Side-chain replacements in a minibinder against a Flavobacteriaceae CBS domain-containing protein

The target is a CBS domain-containing protein from Flavobacteriaceae, or possibly one domain of it.

Target sequence: MEKAAFLEAHVFTDLKKIENKSTQEDIHLFSETDFQTILERVEHFGIGIFTITSWLDGKTSGVCTHEEFKRKTTDSKWYKKAFLTFKTATPAMSYTATYKVSARLLAR

Starting binder sequence: HKKKKKKKKLKRRRKRLKKIIKKLLKLIRSNEGSTADVLKYIEMIEKLSEELEDVEEEEEEEEEQ

Predicted structure:
Amino acid sequence: MEKAAFLEAHVFTDLKKIENKSTQEDIHLFSETDFQTILERVEHFGIGIFTITSWLDGKTSGVCTHEEFKRKTTDSKWYKKAFLTFKTATPAMSYTATYKVSARLLAR
Amino acid sequence: HKKKKKKKKLKRRRKRLKKIIKKLLKLIRSNEGSTADVLKYIEMIEKLSEELEDVEEEEEEEEEQ
Repeated sequence: MEKAAFLEAHVFTDLKKIENKSTQEDIHLFSETDFQTILERVEHFGIGIFTITSWLDGKTSGVCTHEEFKRKTTDSKWYKKAFLTFKTATPAMSYTATYKVSARLLAR
Repeated sequence: HKKKKKKKKLKRRRKRLKKIIKKLLKLIRSNEGSTADVLKYIEMIEKLSEELEDVEEEEEEEEEQ
């Protein structure tokens, strides 16, 4: 199974991708509420996250990586802490992330 | 000697990858680029981070031997 197909089937199901010209690639924009759901699903499957980017008024507001937290992509403590920090500082932003889906998960 | 040389090569590659990722993060944070530029930088960070994980795994394997 391809990475994009796996994410669509298991992570993005029933969520609303926010449409703008910057979201035509494999990087999808979600509301704060939907991104909370994404992180829960990511943790459930053991999917890793490399980078979380926050967006406000069509511009980036913040960005952070698992490396900056000195944690592995699959360690949910980093992306939960990052998301909490973003939403506490600025409510109602939109979010993108890049994902690590292991070969084991793709082979299921 | 081969093992020591390989460890130095991996360490240099890890440091270089981290430097490039830091530069890309600075470009994103500057907010000077277009949205298309920012998305390109995010895609580059993703690919470099995958390579960095591979390098770090190889470093761990070399230390266990």

All complexes of target and binder described here are computed models, so every binding outcome is a prediction rather than a measurement.

1. The first variant is Lys18Ala/Leu39Val/Glu60Ile. In the binder's first helix, Lys18 grazes target Glu67. In its second, Leu39 packs against target Ser22, Ile27 and Trp55, while Glu60 has no steady partner. Predicted binding is weaker than for the starting design, which is kept. Val39 touches target Ser22 and Gln24 but no longer reaches Ile27 or Trp55, and neither Ala18 nor Ile60 makes a lasting contact. Losing that hydrophobic packing is a plausible cause, although the replacements are not tested separately.

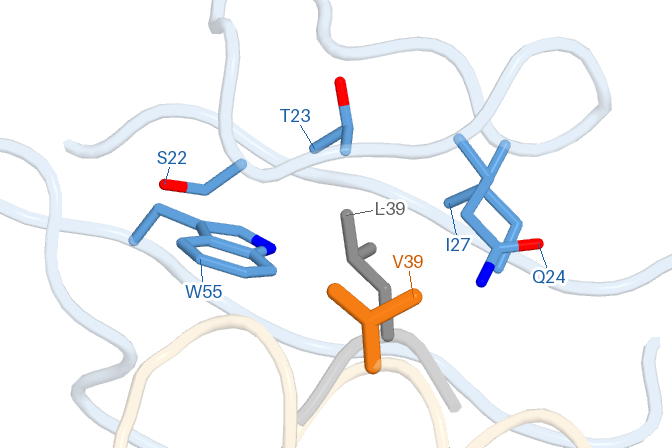
Leu39Val near target Ser22, Gln24, Ile27 and Trp55, with the old side chain in gray, the new one in orange and target residues in blue. Throughout, dashed lines are the polar contacts of just the one model drawn; only those that persist from model to model count as bonds in the text.

2. In Leu25Tyr/Ile28Ser/Glu46Ala, the original Leu25 and Ile28 of the first helix lie on target Val63, with Leu25 also meeting Thr65. Glu46, in the second helix, forms a salt bridge with target Lys3 and packs on Phe50 and Thr98. Predicted affinity falls relative to the starting design. Tyr25 adds contact with target Cys64 and a hydrogen bond to Glu68, but Ser28 only brushes Val63, and Ala46 retains just Thr98. The lost salt bridge and hydrophobic cover may outweigh what the tyrosine adds.

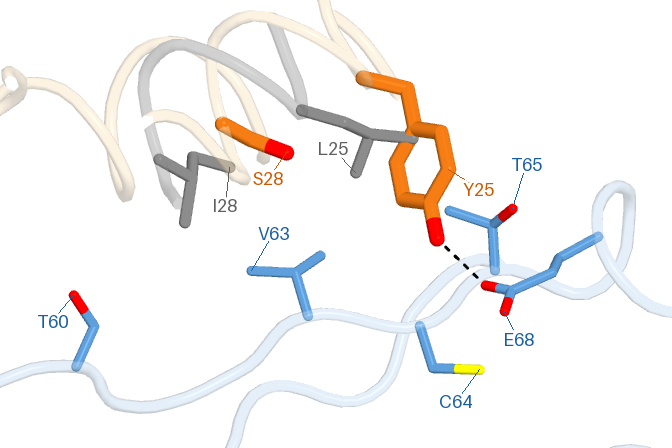
Leu25Tyr and Ile28Ser beside target Thr60, Val63, Cys64, Thr65 and Glu68.

3. Lys7Arg/Asn31Gly/Thr35Val changes Lys7, which has no steady target contact, the binder's loop residue Asn31, which hydrogen-bonds to target Thr60, and Thr35, which rests on target Trp55 from the second helix. The modelled interface improves, and this becomes the best design so far. Arg7 remains unengaged, Gly31 gives up the hydrogen bond and skims target Lys59, and Val35 stays on Trp55. Valine has a methyl where threonine has a hydroxyl, which may suit the aromatic surface, and glycine may ease the turn between the helices. Neither effect is isolated.

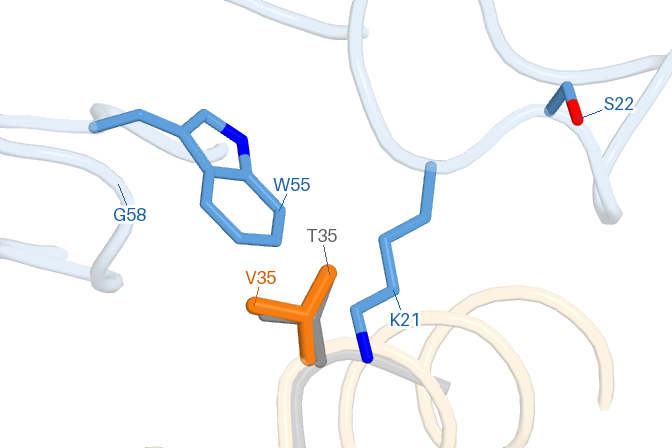
Thr35Val with target Lys21, Ser22, Trp55 and Gly58.

4. The next variant is Arg29Tyr/Leu39Ala/Ser49Glu. Binder Arg29 packs on target Val63, hydrogen-bonds to its backbone and forms a salt bridge with Glu68. Binder Leu39 now covers target Gln24, Ile27 and Trp55, and Ser49 of the second helix sits against target Phe50. Predicted binding is much weaker than for the best design so far, and the binder cannot be placed reliably. New contacts are therefore unknown, but tyrosine cannot supply the salt bridge, alanine offers little packing, and glutamate brings a charge next to an aromatic ring.

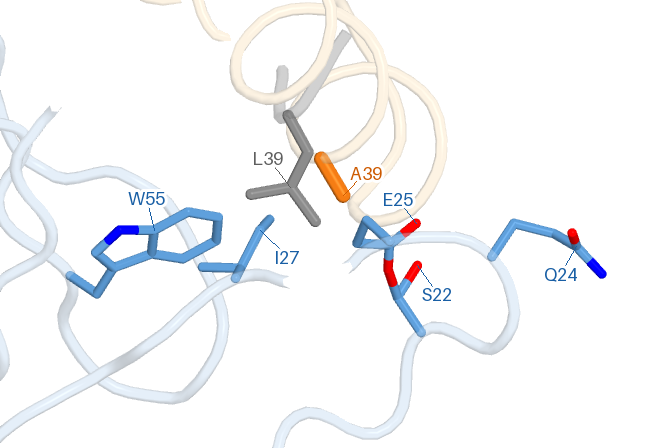
Leu39Ala with target Ser22, Gln24, Glu25, Ile27 and Trp55.

5. Ile20Glu/Lys26Arg/Glu53Val alters two first-helix residues without steady target contacts, along with Glu53 of the second helix, which forms a salt bridge with target Lys100. Predicted affinity rises, and all three replacements join the best design so far. Glu20 and Arg26 remain without target partners, while Val53 packs on Lys100, presumably along its hydrocarbon stem. In this design binder Glu50 pairs with Lys100, which may make the charge at position 53 dispensable. Binder Lys18 also gains packing on target Glu67, although Ile28 loses contact with target Thr60. The gain cannot be assigned to one replacement.

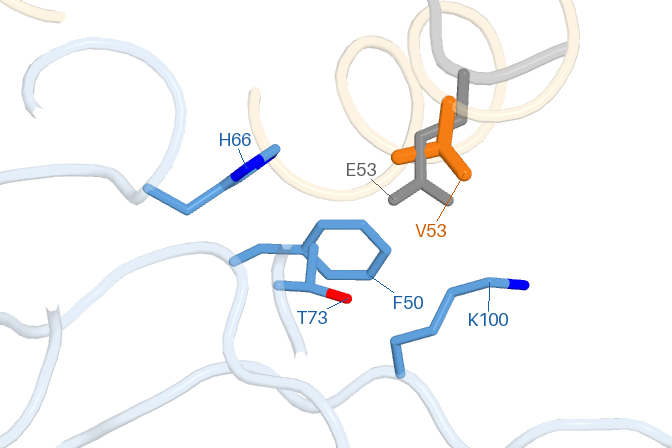
Glu53Val among target Phe50, His66, Thr73 and Lys100.

6. Lys18Leu/Leu39Ala/Ser49His replaces Lys18, now packed on and salt-bridged to target Glu67, Leu39, which contacts target Ser22, Gln24, Ile27 and Trp55, and Ser49, which lies on target Phe50. Against the best design so far, the modelled interface deteriorates. Leu18 keeps the packing without the charge pair, and Ala39 leaves Trp55 and only grazes the nearby target loop. His49 reaches further, packing on target Phe50, Thr65 and Glu67 and hydrogen-bonding to the last. These additions apparently do not repay the losses at positions 18 and 39.

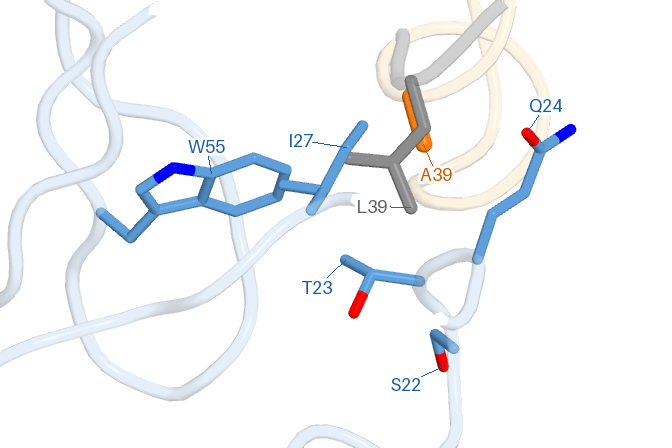
Leu39Ala beside target Ser22, Thr23, Gln24, Ile27 and Trp55.

7. In Leu25Lys/Val38Ser/Ile45Ser, the outgoing Leu25 packs on target Val63, Thr65 and Glu68. From the second helix, Val38 packs on target Trp55 and Thr60, and Ile45 lightly touches target Thr51 and Thr65. Predicted affinity falls sharply below that of the best design so far, with no dependable binding arrangement. All three replacements put polar groups where aliphatic side chains faced the target's strands, so they probably erode the hydrophobic center of the interface.

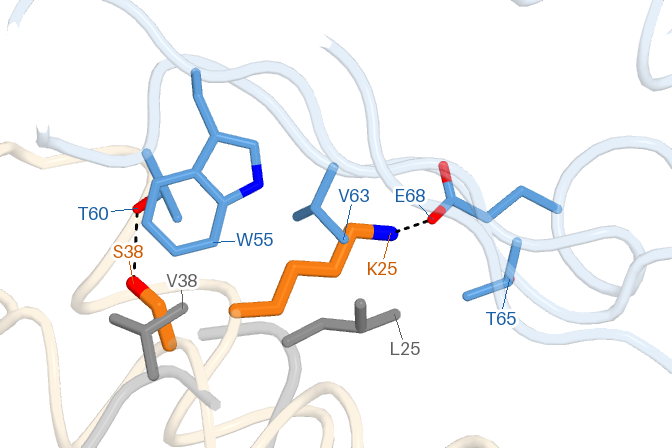
Leu25Lys and Val38Ser with target Trp55, Thr60, Val63, Thr65 and Glu68.

8. Leu39Ala/Ile45Gln/Glu46Arg involves Leu39 at the target's Ile27 and Trp55 patch, Ile45 in light contact with target Thr51 and Thr65, and Glu46, the partner of target Lys3, Phe50 and Thr98. Compared with the best design so far, predicted binding is far weaker, and the binder's position is uncertain. Arginine would turn the attraction to Lys3 into repulsion. Because variant 6 retains a defined complex with Ala39, the replacements at 45 and 46 probably contribute to the larger loss here.

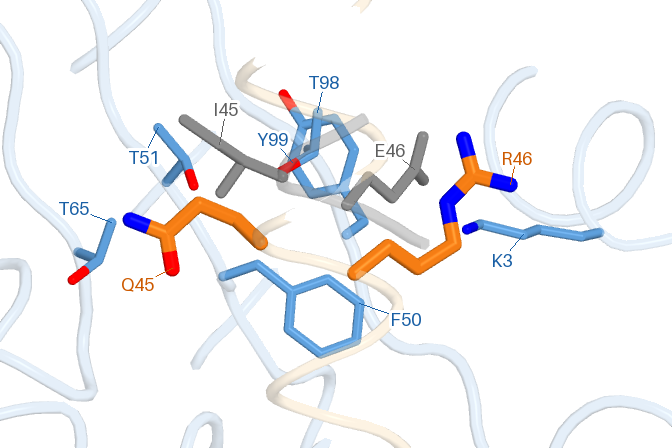
Glu46Arg and Ile45Gln, overlaid on the earlier design's pose, with target Lys3, Phe50, Thr51, Thr65 and Thr98.

9. Leu25Gln/Ile28Leu/Leu39Ile changes Leu25 on target Val63, Thr65 and Glu68, Ile28 on Val63, and Leu39 on target Ser22, Gln24, Ile27 and Trp55. The result is weaker predicted binding than for the best design so far. Gln25 keeps Val63 and hydrogen-bonds to Glu68 but loses Thr65. Leu28 adds packing and a backbone hydrogen bond to target Thr60, and Ile39 keeps its partners except Gln24. The contacts give no clear explanation, though a polar amide may suit the Val63 surface less well than leucine.

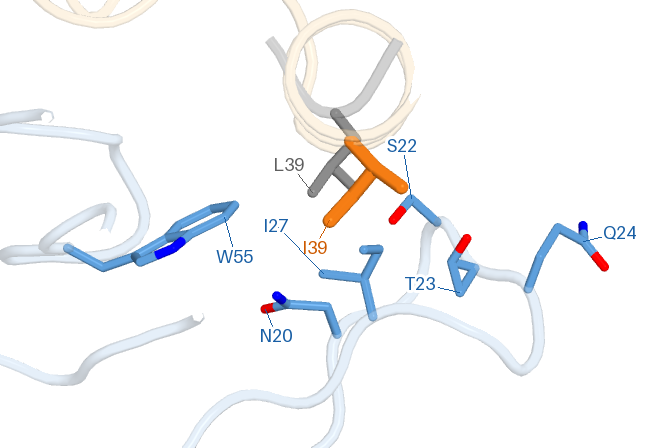
Leu39Ile near target Asn20, Ser22, Gln24, Ile27 and Trp55.

10. Arg29Ser/Leu39Tyr/Glu46Tyr exchanges Arg29, which engages target Val63 and Glu68, Leu39 at target Ile27 and Trp55, and Glu46, which pairs with target Lys3. Predicted affinity falls, so the best design so far is unchanged. Ser29 scarcely reaches Val63. Tyr39 keeps Ile27 and Trp55 and adds a hydrogen bond to target Asn20, while Tyr46 still packs on target Phe50 and Thr98 and hydrogen-bonds to Lys3. Neutral hydrogen bonds may be inadequate compensation for the lost salt bridges and the arginine's hold on the target backbone.

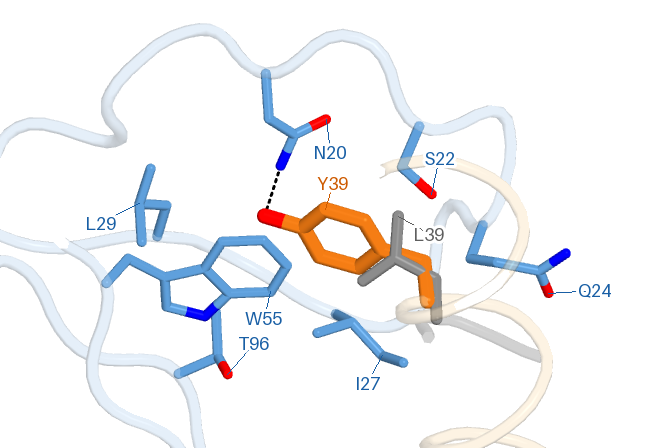
Leu39Tyr with target Asn20, Ser22, Gln24, Ile27 and Trp55.

11. In Glu46Asp/Ser49Thr/Glu60Leu, the original Glu46 contacts target Lys3, Phe50 and Thr98, Ser49 also lies on Phe50, and Glu60 brushes target Lys72. The modelled interface deteriorates severely relative to the best design so far, leaving no trustworthy placement. Aspartate keeps the charge but may be too short to pair with Lys3 while covering Phe50. Both aspartate and threonine are also less favorable in a helix than the residues they replace. Without a defined complex, these explanations remain tentative.

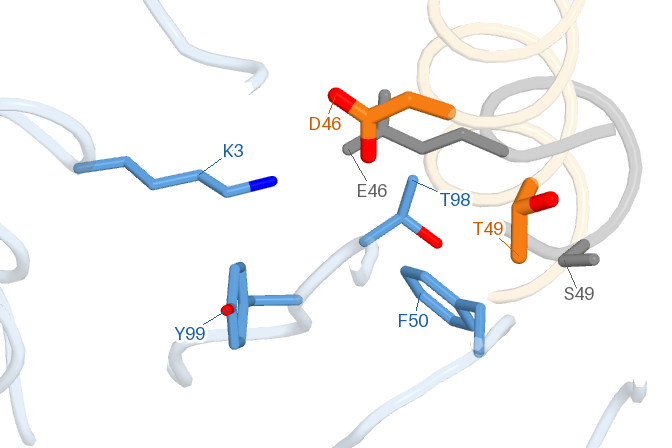
Glu46Asp and Ser49Thr beside target Lys3, Phe50, Thr98 and Tyr99.

12. Ile42Lys/Ser49Glu/Val53Phe lies wholly in the second helix, where Ile42 packs on target Ile27 and Thr53, Ser49 on target Phe50, and Val53 on target Lys100. Predicted binding is much weaker than for the best design so far, and the model settles on no reliable complex. Lysine would put a charge into a largely nonpolar contact. Ser49Glu, shared with variant 4, is also suspect, since it could be repelled by nearby target Glu67.

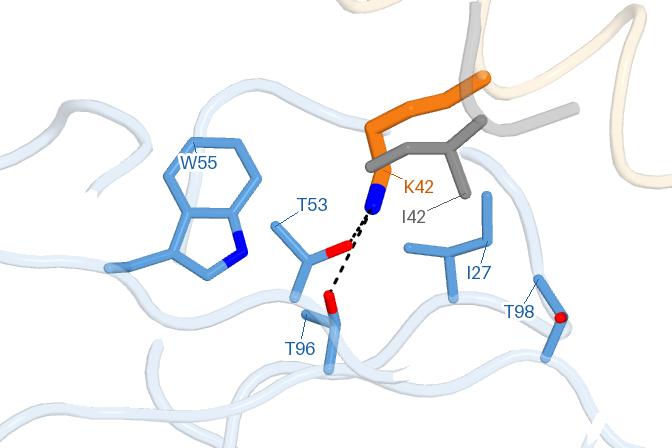
Ile42Lys with target Ile27, Thr53, Trp55, Thr96 and Thr98.

13. Lys18Val/Val35Phe/Val53Trp replaces the lysine paired with target Glu67 and the valines resting on target Trp55 and Lys100, respectively. Relative to the best design so far, predicted affinity falls. Val18 hardly touches Glu67. Phe35 extends from Trp55 to target Asn20 and Ser22, whereas Trp53 still packs only on Lys100. The missing salt bridge is a likely cost, and the larger rings apparently do not make up for it.

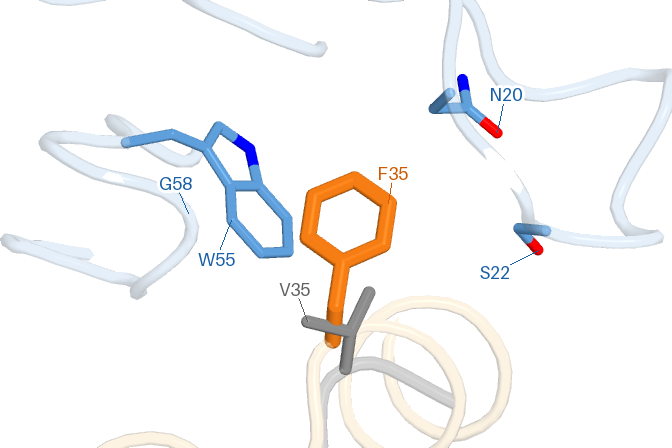
Val35Phe near target Asn20, Ser22, Trp55 and Gly58.

14. Ile28Ser/Glu46Ile/Glu50Trp alters Ile28, which sits on target Val63, and two glutamates that pack on target Phe50, with Glu46 pairing with target Lys3 and Glu50 with target Lys100. A large drop in predicted affinity from the best design so far follows, and the binder has no well-defined position. Hydrophobic residues might seem suited to Phe50, but they cannot pair with the lysines around it. That loss, combined with less cover on Val63, probably explains the result.

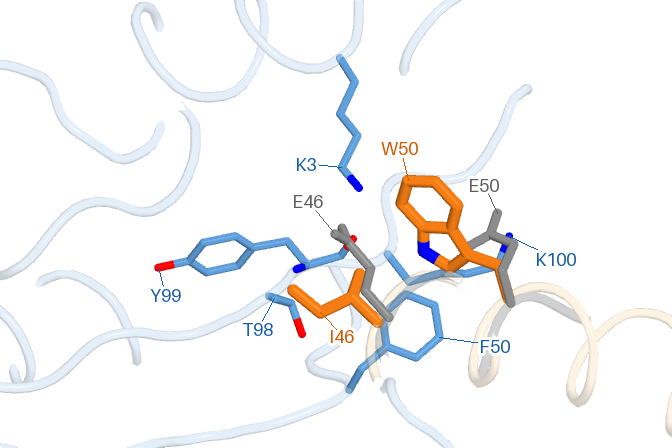
Glu46Ile and Glu50Trp, overlaid on the earlier design's pose, with target Lys3, Phe50, Thr98 and Lys100.

15. In Ile42Ser/Ile45Leu/Glu60Gln, the outgoing Ile42 packs on target Ile27 and Thr53, Ile45 skims target Thr51 and Thr65, and Glu60 grazes target Lys72. The modelled interface deteriorates greatly compared with the best design so far. Ser42 makes only glancing contacts, Leu45 packs on Thr51, and Gln60 has no steady partner. In the first helix, Lys18 loses target Glu67 and Leu25 loses target Glu68. Together with variant 12, this suggests that a hydrophobic residue at 42 helps seat the whole binder.

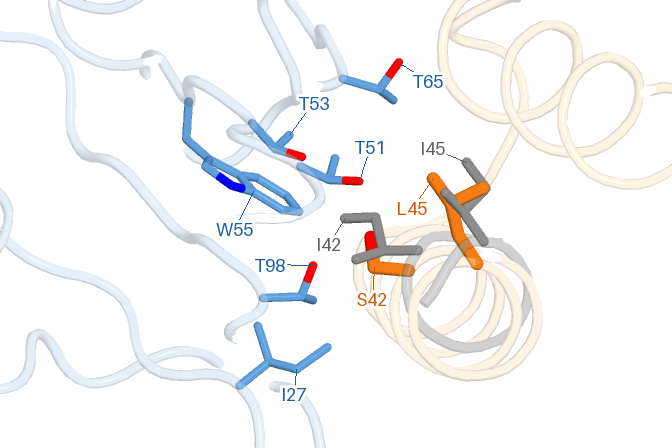
Ile42Ser and Ile45Leu with target Ile27, Thr51, Thr53, Trp55 and Thr65.

16. Lys18Tyr/Ala36Ser/Glu60Asp changes Lys18, the salt-bridge partner of target Glu67, Ala36, which has no steady target contact, and Glu60, which lightly touches target Lys72. Predicted binding is far weaker than for the best design so far, and no credible placement emerges. Tyrosine removes the charge pair, and serine and aspartate may destabilize the second helix. Other variants lose Lys18 at smaller cost, so the contacts alone do not explain the size of this drop.

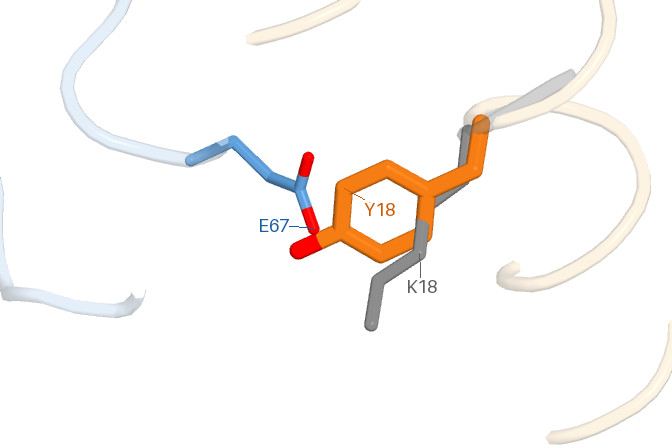
Lys18Tyr, overlaid on the earlier design's pose, beside target Glu67.

The best design overall is variant 5, which carries Lys7Arg/Ile20Glu/Lys26Arg/Asn31Gly/Thr35Val/Glu53Val. Its predicted binding is stronger than that of the starting design, and its interface is modelled with confidence.

Final binder sequence: HKKKKKRKKLKRRRKRLKKEIKKLLRLIRSGEGSVADVLKYIEMIEKLSEELVDVEEEEEEEEEQ

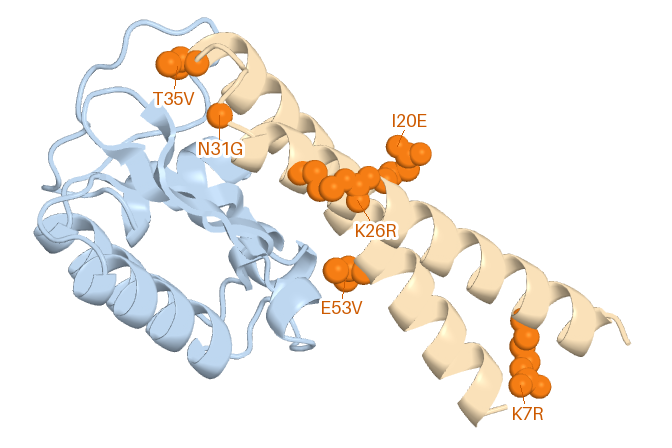
The whole final complex, with the target in pale blue, the binder in pale orange and side chains that differ from the start as orange spheres.

The predictions favor a binder with an aliphatic center bordered by matched charges, although every variant combines replacements and single-position preferences are inferred. Binder Leu25 and Ile28 cover target Val63, while Val35, Val38, Leu39 and Ile42 cover the surface around target Trp55 and Ile27. Around this center, the favored pairings are binder Lys18 with target Glu67, Arg29 with target Glu68 and the Val63 backbone, Glu46 with target Lys3, and Glu50 with target Lys100. These binder glutamates also pack on target Phe50, alongside a small serine at 49, and a compact valine at 53 rests on Lys100. The predictions disfavor polar or truncated side chains in the center, glutamate at 49, and removing, reversing or shortening the paired charges. Larger aromatic residues sometimes add contacts, but no variant introducing one is predicted to bind more strongly.